# Side-chain changes in a minibinder against a HAD-like protein

The target is a HAD-like protein from Suillineae.

Target sequence: MTQPQEVLTVDAILFDLDGTLIDSTPGVISAWKIFAEEYKLGPHLPIVQRTHGRRLTDTLKDETICNIQDTQLLGSEIIRFEDLVIEGNPVALEGAVEFLTQLDAHEDMRTRWTIVTSASRYYATQCIPKCKIPVPTLGFVTADDVTEGKPKSTPYLEGAKRLGIDVTKCLVIEDAPSGIQSGNNAGAKTLAVCTSHNREDFENCTEEIKRPTYIVDDLTRVRVNWVKENDIGKIQLTIDTRRGSDASVIL

Starting binder sequence: MKYIEEYSSGNNYYLTYYEEEGDFERKYYIEAYLGLDNKVTIYLILYEYDLKTKRAKPYQKVIEDKLPN

Predicted complex (target, then binder):
């Protein structure tokens, strides 16, 4: 029988990067292996797990982790960590390149999407082309472009502003609860991909502001098309929210 | 080691420059976008890493202007 699918029309799509479009996990593991040895933190895999979902700056400053308090050293170590992640050869997540290439190749849709990342511009500028992700036509938003990060609304508001589109007409696609909260705080609809968190983490969330509008296993569950509603062009998403029996989390 | 790569896509321009010389590693990135209302945004990302001191000298500068017509 036909599979249940949900249909949504929006004016634009705002994508997170790490965990949503790309898998940087091997490089993150390698980076923590080096940092854990140098900072005498013990086994690195528990540290990777313990730092999951935290900002890199916060983990490097954390007194129970690297305890870096000098601002100049902190800045240098952030870049070194990011270089190690890049050297770990991040790759596009399944479905991401096909999805974005379809948006980017379409004359009307290529200006209706962008990337909003908590990573630095230094990192994102290298990782986007390295993973064969098309660079958004109207530019992308990084940590360097905003005064406040996720879960505040500021990054997704800036993303929508770059596109000249009302954020309440946008869909945010995210893998992290803080990113879902950021999109909800901005007034966007939100779609969670279960690449770094279990579906249950989103379904059982008691805080309404962290609850996504839609949940999918990954981007292969989402198709896009260009449609007209009352002679106004919009992006139509067809969303397959069914659980896969073999769904896995990359973290 | 040294290389330079240039790339254009639509009205956007990208340049990557990499150089390793002596005790320094240098990476320069330029990204130029033509946005809405003829707004041009240029990101200059300059990175110099001292291999001896293990310190970076990163710079980022954003240049914004509006083209006529």
């Amino acid at each position: 029988m036909t599979q249940p699918q949900e249909v949504l029309t929006v004016d634009a799509i705002l994508f997170d990067l790490d965990g949503t479009l790309i898998d940087s996990t091997p490089g993150v593991i390698s980076a923590w292996k080096i940092f854990a040895e140098e900072y005498k933190l013990g086994p690195h895999l528990p540290i990777v797990q313990r730092t999951h979902g935290r900002r890199l700056t916060d983990t490097l400053k954390d007194e129970t982790i690297c305890n870096i308090q000098d601002t100049q050293l902190l800045g240098s170590e952030i870049i070194r960590f990011e270089d190690l992640v890049i050297e770990g050869n991040p790759v596009a997540l399944e479905g991401a390149v096909e999805f974005l290439t379809q948006l980017d190749a379409h004359e009307d849709m290529r200006t209706r999407w962008t990337i909003v990342t908590s990573a630095s511009r230094y990192y994102a500028t290298q990782c986007i082309p390295k993973c064969k992700i098309p660079v958004p036509t109207l530019g992308f938003v990084t940590a360097d472009d905003v005064t406040e990060g996720k879960p505040k609304s500021t990054p997704y508001l800036e993303g929508a502003k770059r596109l000249g589109i009302d954020v309440t007409k946008c869909l945010v696609i995210e893998d992290a609860p803080s990113g879902i909260q950021s999109g909800n705080n901005a007034g966007a609809k939100t779609l969670a991909v279960c690449t770094s968190h279990n579906r249950e983490d989103f379904e059982n969330c008691t805080e309404e502001i962290k609850r996504p509008t839609y949940i999918v296993d990954d981007l292969t569950r989402v198709r896009v098309n260009w449609v007209k509603e009352n002679d106004i062009g919009k992006i139509q998403l067809t969303i397959d929210t069914r659980r896969g029996s073999d769904a896995s989390v990359i973290l | 080691m040294k290389y330079i790569e240039e790339y254009s896509s639509g009205n956007n321009y990208y340049l990557t420059y990499y150089e390793e010389e002596g005790d320094f590693e240098r990476k320069y990135y330029i990204e130029a976008y033509l946005g809405l209302d003829n707004k041009v945004t240029i990101y200059l990302i300059l990175y110099e890493y001292d291999l001896k001191t293990k310190r970076a000298k990163p710079y980022q500068k954003v240049i914004e202007d509006k083209l006529p017509n």

All structures and binding outcomes here are predictions, with no laboratory measurement behind them.

## Step 1: Glutamate in place of Ile63

With glutamate in place of the binder's Ile63, predicted affinity is far lower than for the starting design, which remains the baseline. The isoleucine, on strand 5, has no lasting contact with the target, and the variant cannot be placed reliably, so contacts do not explain the loss. One possibility is that the binder's own sheet needs this hydrophobic, strand-favoring residue.

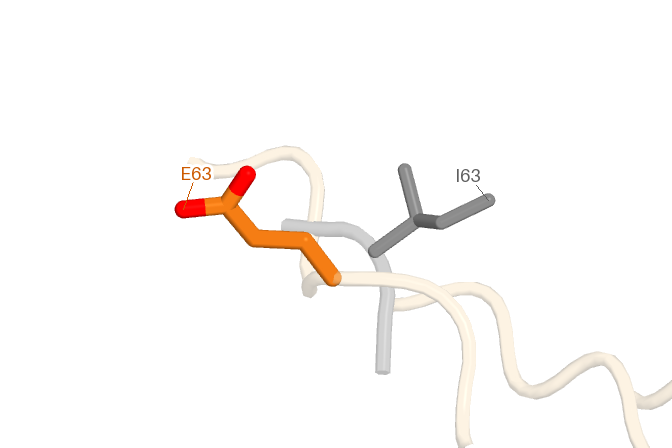
Glutamate (orange) in place of Ile63 (gray), overlaid on the baseline pose, with no target residue (blue in other close-ups) near enough to draw. Only one of the repeated predictions is pictured each time, with dashes for its possible hydrogen bonds; only those that persist from model to model count as bonds in the text.

## Step 2: Glutamine in place of Ser9, phenylalanine in place of Tyr14

The binder takes glutamine in place of Ser9 and phenylalanine in place of Tyr14, and computed binding goes up. On strand 1, the serine has no steady partner, whereas the longer glutamine hydrogen-bonds to the backbone of Val135 in a target loop. On strand 2, either ring rests against that same valine. Elsewhere, binder Leu36 gains contact with target Leu138, and binder Pro58 with target Gly75.

Both the added hydrogen bond and a less polar ring beside the valine could help, but their effects cannot be separated. The pair enters the baseline.

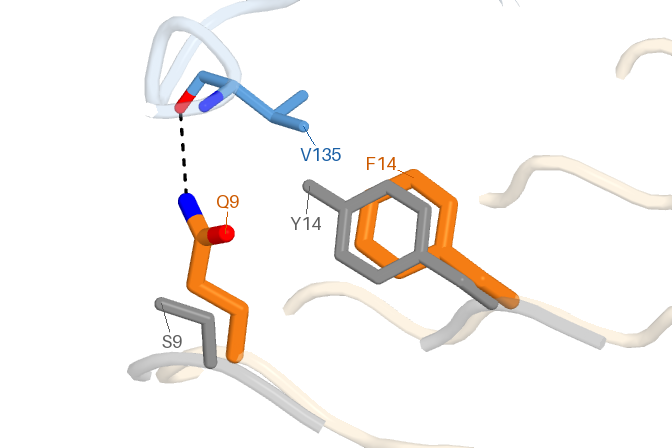
Glutamine in place of Ser9 and phenylalanine in place of Tyr14, beside target Val135.

## Step 3: Arginine in place of Asn12

Arginine in place of the binder's Asn12 sends computed binding sharply down, and the baseline stands. The asparagine, on strand 2, hydrogen-bonds to the backbone of target Thr137; with arginine, no dependable bound arrangement emerges. A short amide probably suits this close approach to the main chain better than a long, charged group.

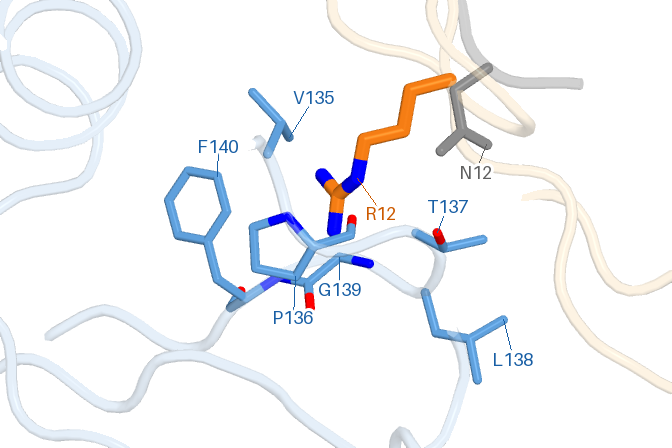
Arginine in place of Asn12, overlaid on the baseline pose beside the target loop from Val135 to Phe140.

## Step 4: Arginine in place of Tyr33, proline in place of Leu36

Predicted affinity is much lower with arginine in place of Tyr33 and proline in place of Leu36, both on binder strand 3, and neither is kept. In the baseline, the tyrosine lies against target Val135 and Gly139, and the leucine against target Leu138. The variant's position on the target is uncertain. Arginine brings charge to a largely nonpolar patch, and proline lacks the backbone NH used in strand pairing, so either could be responsible.

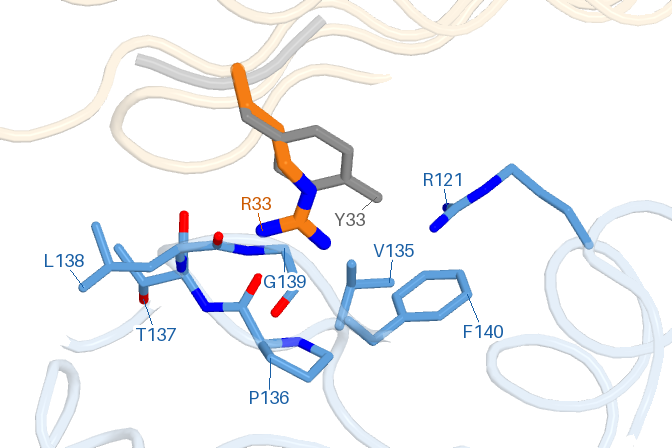
Arginine in place of Tyr33, overlaid on the baseline pose near target Arg121 and the loop from Val135 to Phe140.

## Step 5: Leucine in place of Pro58

Leucine in place of the binder's Pro58 gives higher predicted affinity and joins the baseline. From strand 5, the proline touches target Gly75 and Ile79, while the leucine touches target Ile79 and Tyr122. Nearby, binder Gln60 trades packing against target Asp144 for a hydrogen bond to it. The longer hydrophobic side chain plausibly fits better between the two target helices, and removing proline may also make the strand more regular.

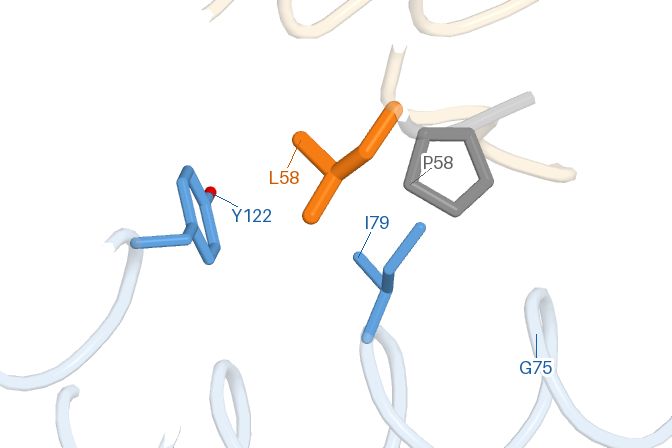
Leucine in place of Pro58, with target Gly75, Ile79 and Tyr122.

## Step 6: Methionine in place of Phe14

Computed binding goes down steeply with methionine in place of the binder's Phe14, so phenylalanine stays. Both side chains meet target Val135, and the variant even gains a hydrogen bond from the backbone of binder Ala56 to target Ser76. The contacts therefore leave the drop unexplained. A flat, rigid ring may offer support that a flexible chain cannot.

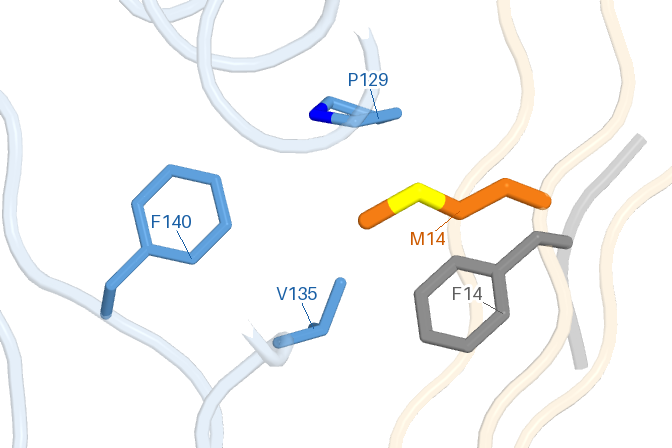
Methionine in place of Phe14, with target Pro129, Val135 and Phe140.

## Step 7: Tryptophan in place of Tyr43

With tryptophan in place of Tyr43 on binder strand 4, predicted affinity is lower, and the change is set aside. The tyrosine lies along target Arg121 and hydrogen-bonds to target Arg162. Tryptophan keeps the first contact and adds one with target Asp144, but loses the hydrogen bond. The tyrosine hydroxyl seems to be worth more here than extra ring surface.

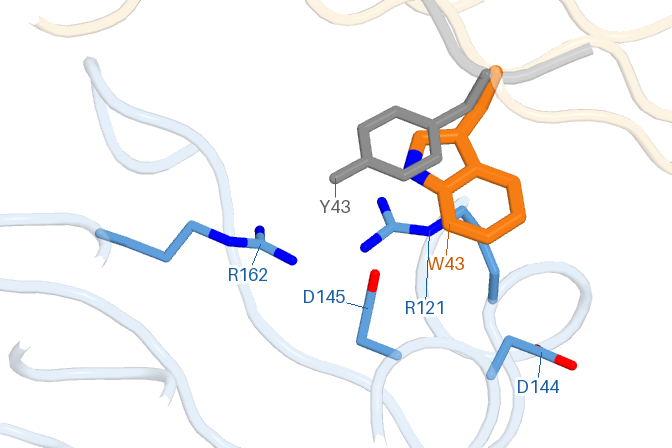
Tryptophan in place of Tyr43, among target Arg121, Asp144, Asp145 and Arg162.

## Step 8: Valine in place of Ala56

Valine in place of the binder's Ala56 makes predicted affinity far lower, leaving the baseline as it is. The alanine, on strand 5, sits against Ile79 of a target helix, and the valine variant yields no trustworthy complex. Strand and helix may come so close here that a methyl group fits and a branched side chain does not.

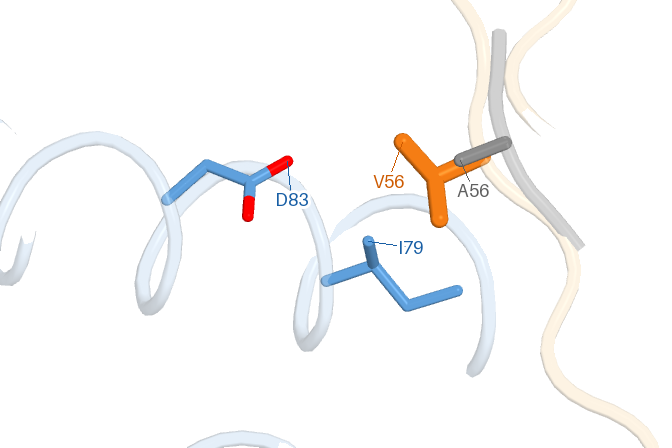
Valine in place of Ala56, overlaid on the baseline pose beside target Ile79 and Asp83.

## Step 9: Leucine in place of both Gln9 and Tyr47

When the binder carries leucine in place of both Gln9 and Tyr47, computed binding goes far down, and neither change is retained. The variant has no reliable bound structure to inspect. Leucine cannot reproduce the glutamine's side-chain hydrogen bond to target Val135. On strand 4, it also lacks the reach and polar tip of the tyrosine, which rests on target Ile79 and Tyr122. Either difference, or both, could matter.

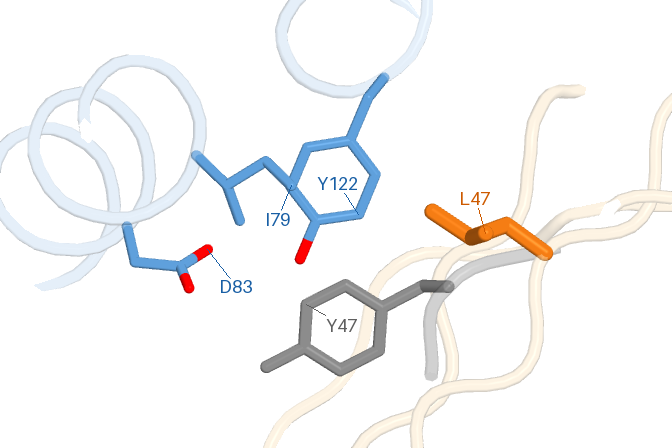
Leucine in place of Tyr47, overlaid on the baseline pose with target Ile79, Asp83 and Tyr122.

## Step 10: Valine in place of Phe14

Predicted affinity is much lower with valine in place of the binder's Phe14, and the baseline again keeps its ring. Phenylalanine leans on target Val135, whereas the variant cannot be positioned with any certainty. Taken with the methionine result, this suggests that hydrophobicity alone is insufficient and that aromatic size or shape counts.

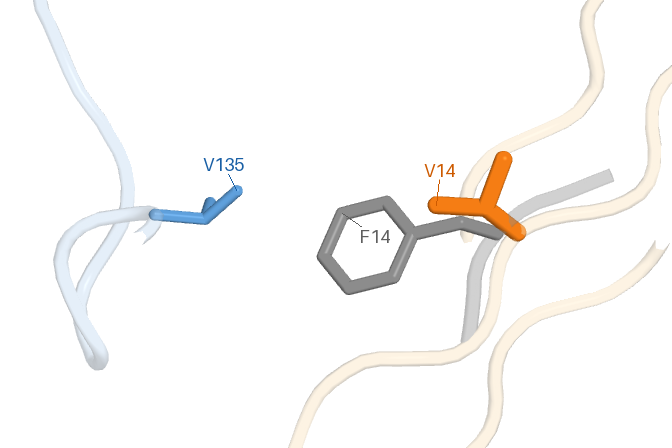
Valine in place of Phe14, overlaid on the baseline pose next to target Val135.

## Step 11: Lysine in place of Tyr47, isoleucine in place of Asp65

Lysine in place of Tyr47, together with isoleucine in place of Asp65, sends the binder's computed binding up, and both pass into the baseline. The lysine preserves the tyrosine's contacts with target Ile79 and Tyr122, adding a salt bridge to target Asp83 and a hydrogen bond to target Tyr122. Binder Tyr29 meanwhile loses its contact with target Thr125.

A hydrocarbon stem ending in a positive charge suits a nonpolar patch bordered by an acid. Yet lysine cannot take sole credit: although neither residue at binder position 65 steadily touches the target, that change on strand 5 could act through the fold or the net charge.

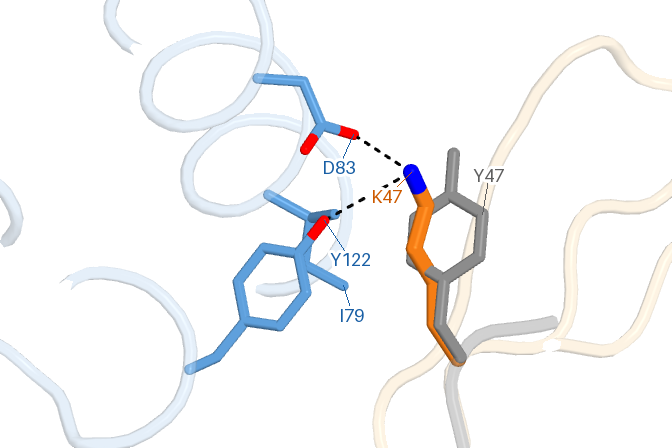
Lysine in place of Tyr47, with target Ile79, Asp83 and Tyr122.

## Step 12: Arginine in place of Tyr33

With arginine in place of the binder's Tyr33, this time alone, computed binding goes down, and tyrosine stays. Arginine keeps the contact with target Gly139 and gives up target Val135 for Leu138, touching it and hydrogen-bonding to its backbone. It also brings positive charge close to target Arg121 and Arg162.

Binder Gln9 and Asn11 gain packing along the target loop, but binder Glu31 loses its hydrogen bond and packing with target Thr125. Repulsion and the lost contacts probably outweigh the gains. The larger drop in step 4 hints that proline adds a cost of its own, although the baselines differ.

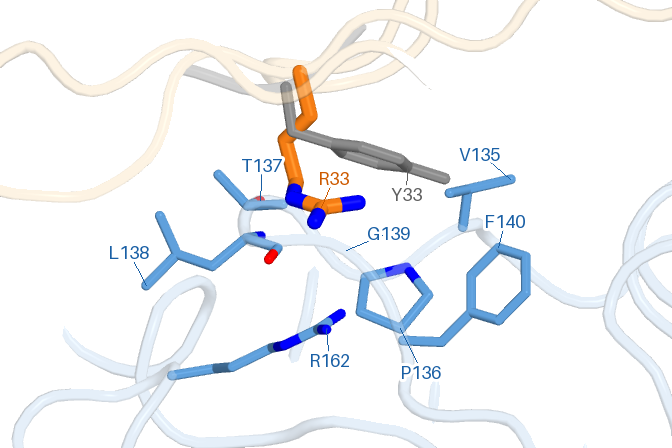
Arginine in place of Tyr33, with target Arg162 and the loop from Val135 to Phe140.

## Step 13: Phenylalanine in place of Tyr33

Phenylalanine in place of the binder's Tyr33 leaves predicted affinity about the same and is not adopted. The ring still covers target Val135 and Gly139 and now meets target Phe140. Packing against target Thr125 passes from binder Glu31 to binder Tyr29, and the backbone of binder Ala56 gains a hydrogen bond to target Ser76. The ring appears to do the work at this position, with the hydroxyl dispensable.

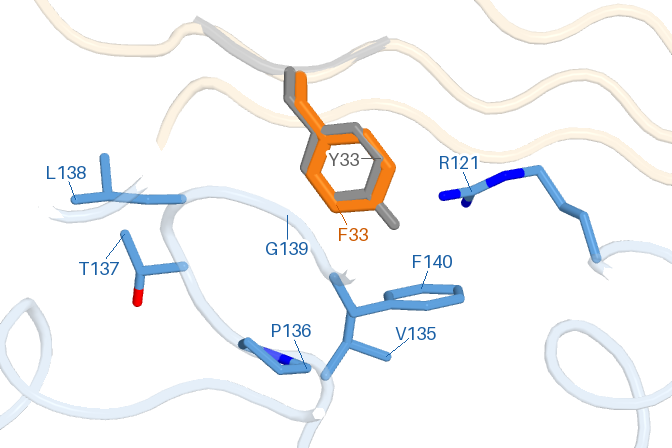
Phenylalanine in place of Tyr33, with target Arg121 and the loop from Val135 to Phe140.

## Step 14: Phenylalanine in place of Lys57

Computed binding is essentially unchanged by phenylalanine in place of Lys57 on binder strand 5, so the baseline holds. The lysine only grazes target Ile79, while the ring settles against target Gln72 and Ser76. These polar partners may offer little reward for added hydrophobic surface.

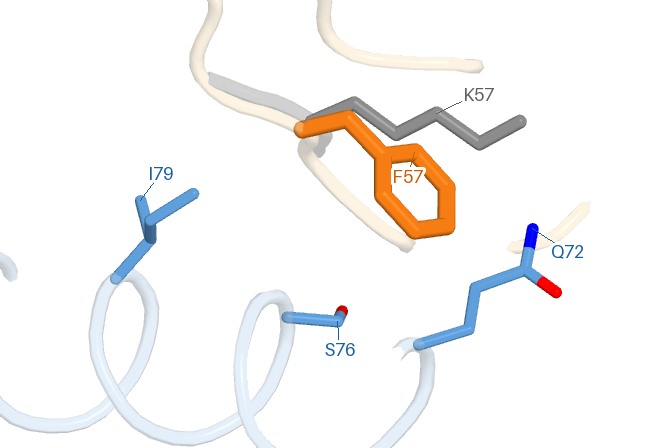
Phenylalanine in place of Lys57, with target Gln72, Ser76 and Ile79.

## Step 15: Leucine in place of Tyr29

With leucine in place of Tyr29 on binder strand 3, predicted affinity is higher, and the variant becomes the baseline. Leucine retains the packing against target Tyr122 and Gln126. The tyrosine's hydrogen bond to that glutamine disappears, but binder Lys27 supplies one instead.

Binder Glu31 also gains packing against target Arg121, and the backbone of binder Ala56 hydrogen-bonds to target Ser76, while binder Lys47 loses its hydrogen bond to target Tyr122. The smaller side chain may let the sheet settle more comfortably against the target helices.

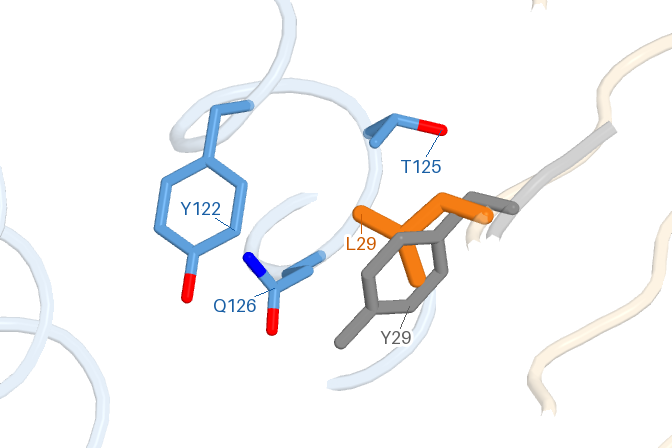
Leucine in place of Tyr29, with target Tyr122, Thr125 and Gln126.

## The changes in combination

The best design overall combines Gln9, Phe14, Leu29, Lys47, Leu58 and Ile65. Its predicted affinity is far higher than that of the starting binder, and its interface is modelled with confidence.

Final binder sequence: MKYIEEYSQGNNYFLTYYEEEGDFERKYLIEAYLGLDNKVTIYLILKEYDLKTKRAKLYQKVIEIKLPN

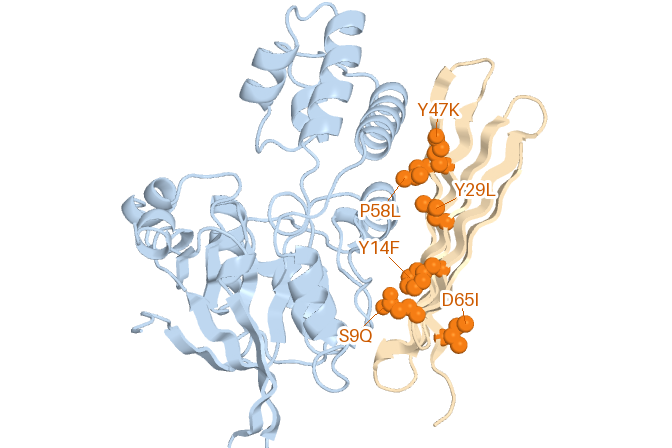
The whole final complex, with the target pale blue, the binder pale orange and the side chains that differ from the start as orange spheres.

## What this target wants from a binder

Along the target loop from Val135 to Phe140, the predictions favor amides that reach the backbone, as binder Gln9 and Asn12 do, and aromatic rings at binder positions 14 and 33. Binder Leu36 adds nonpolar contact with the same loop.

Against the target helices bearing Ile79 and Tyr122, they favor leucine at binder positions 29 and 58 and a small residue at 56. Lysine at binder position 47 pairs with target Asp83, though its predicted benefit is seen only alongside binder Ile65. Among the other polar contacts, binder Tyr43 offers a hydroxyl to target Arg162, and binder Glu31, never varied, forms a salt bridge with target Arg121.

The predictions disfavor arginine at binder positions 12 and 33, methionine or valine at 14, tryptophan at 43 and valine at 56. They also argue for care away from the interface, where glutamate in place of the binder's Ile63 carries a large computed cost.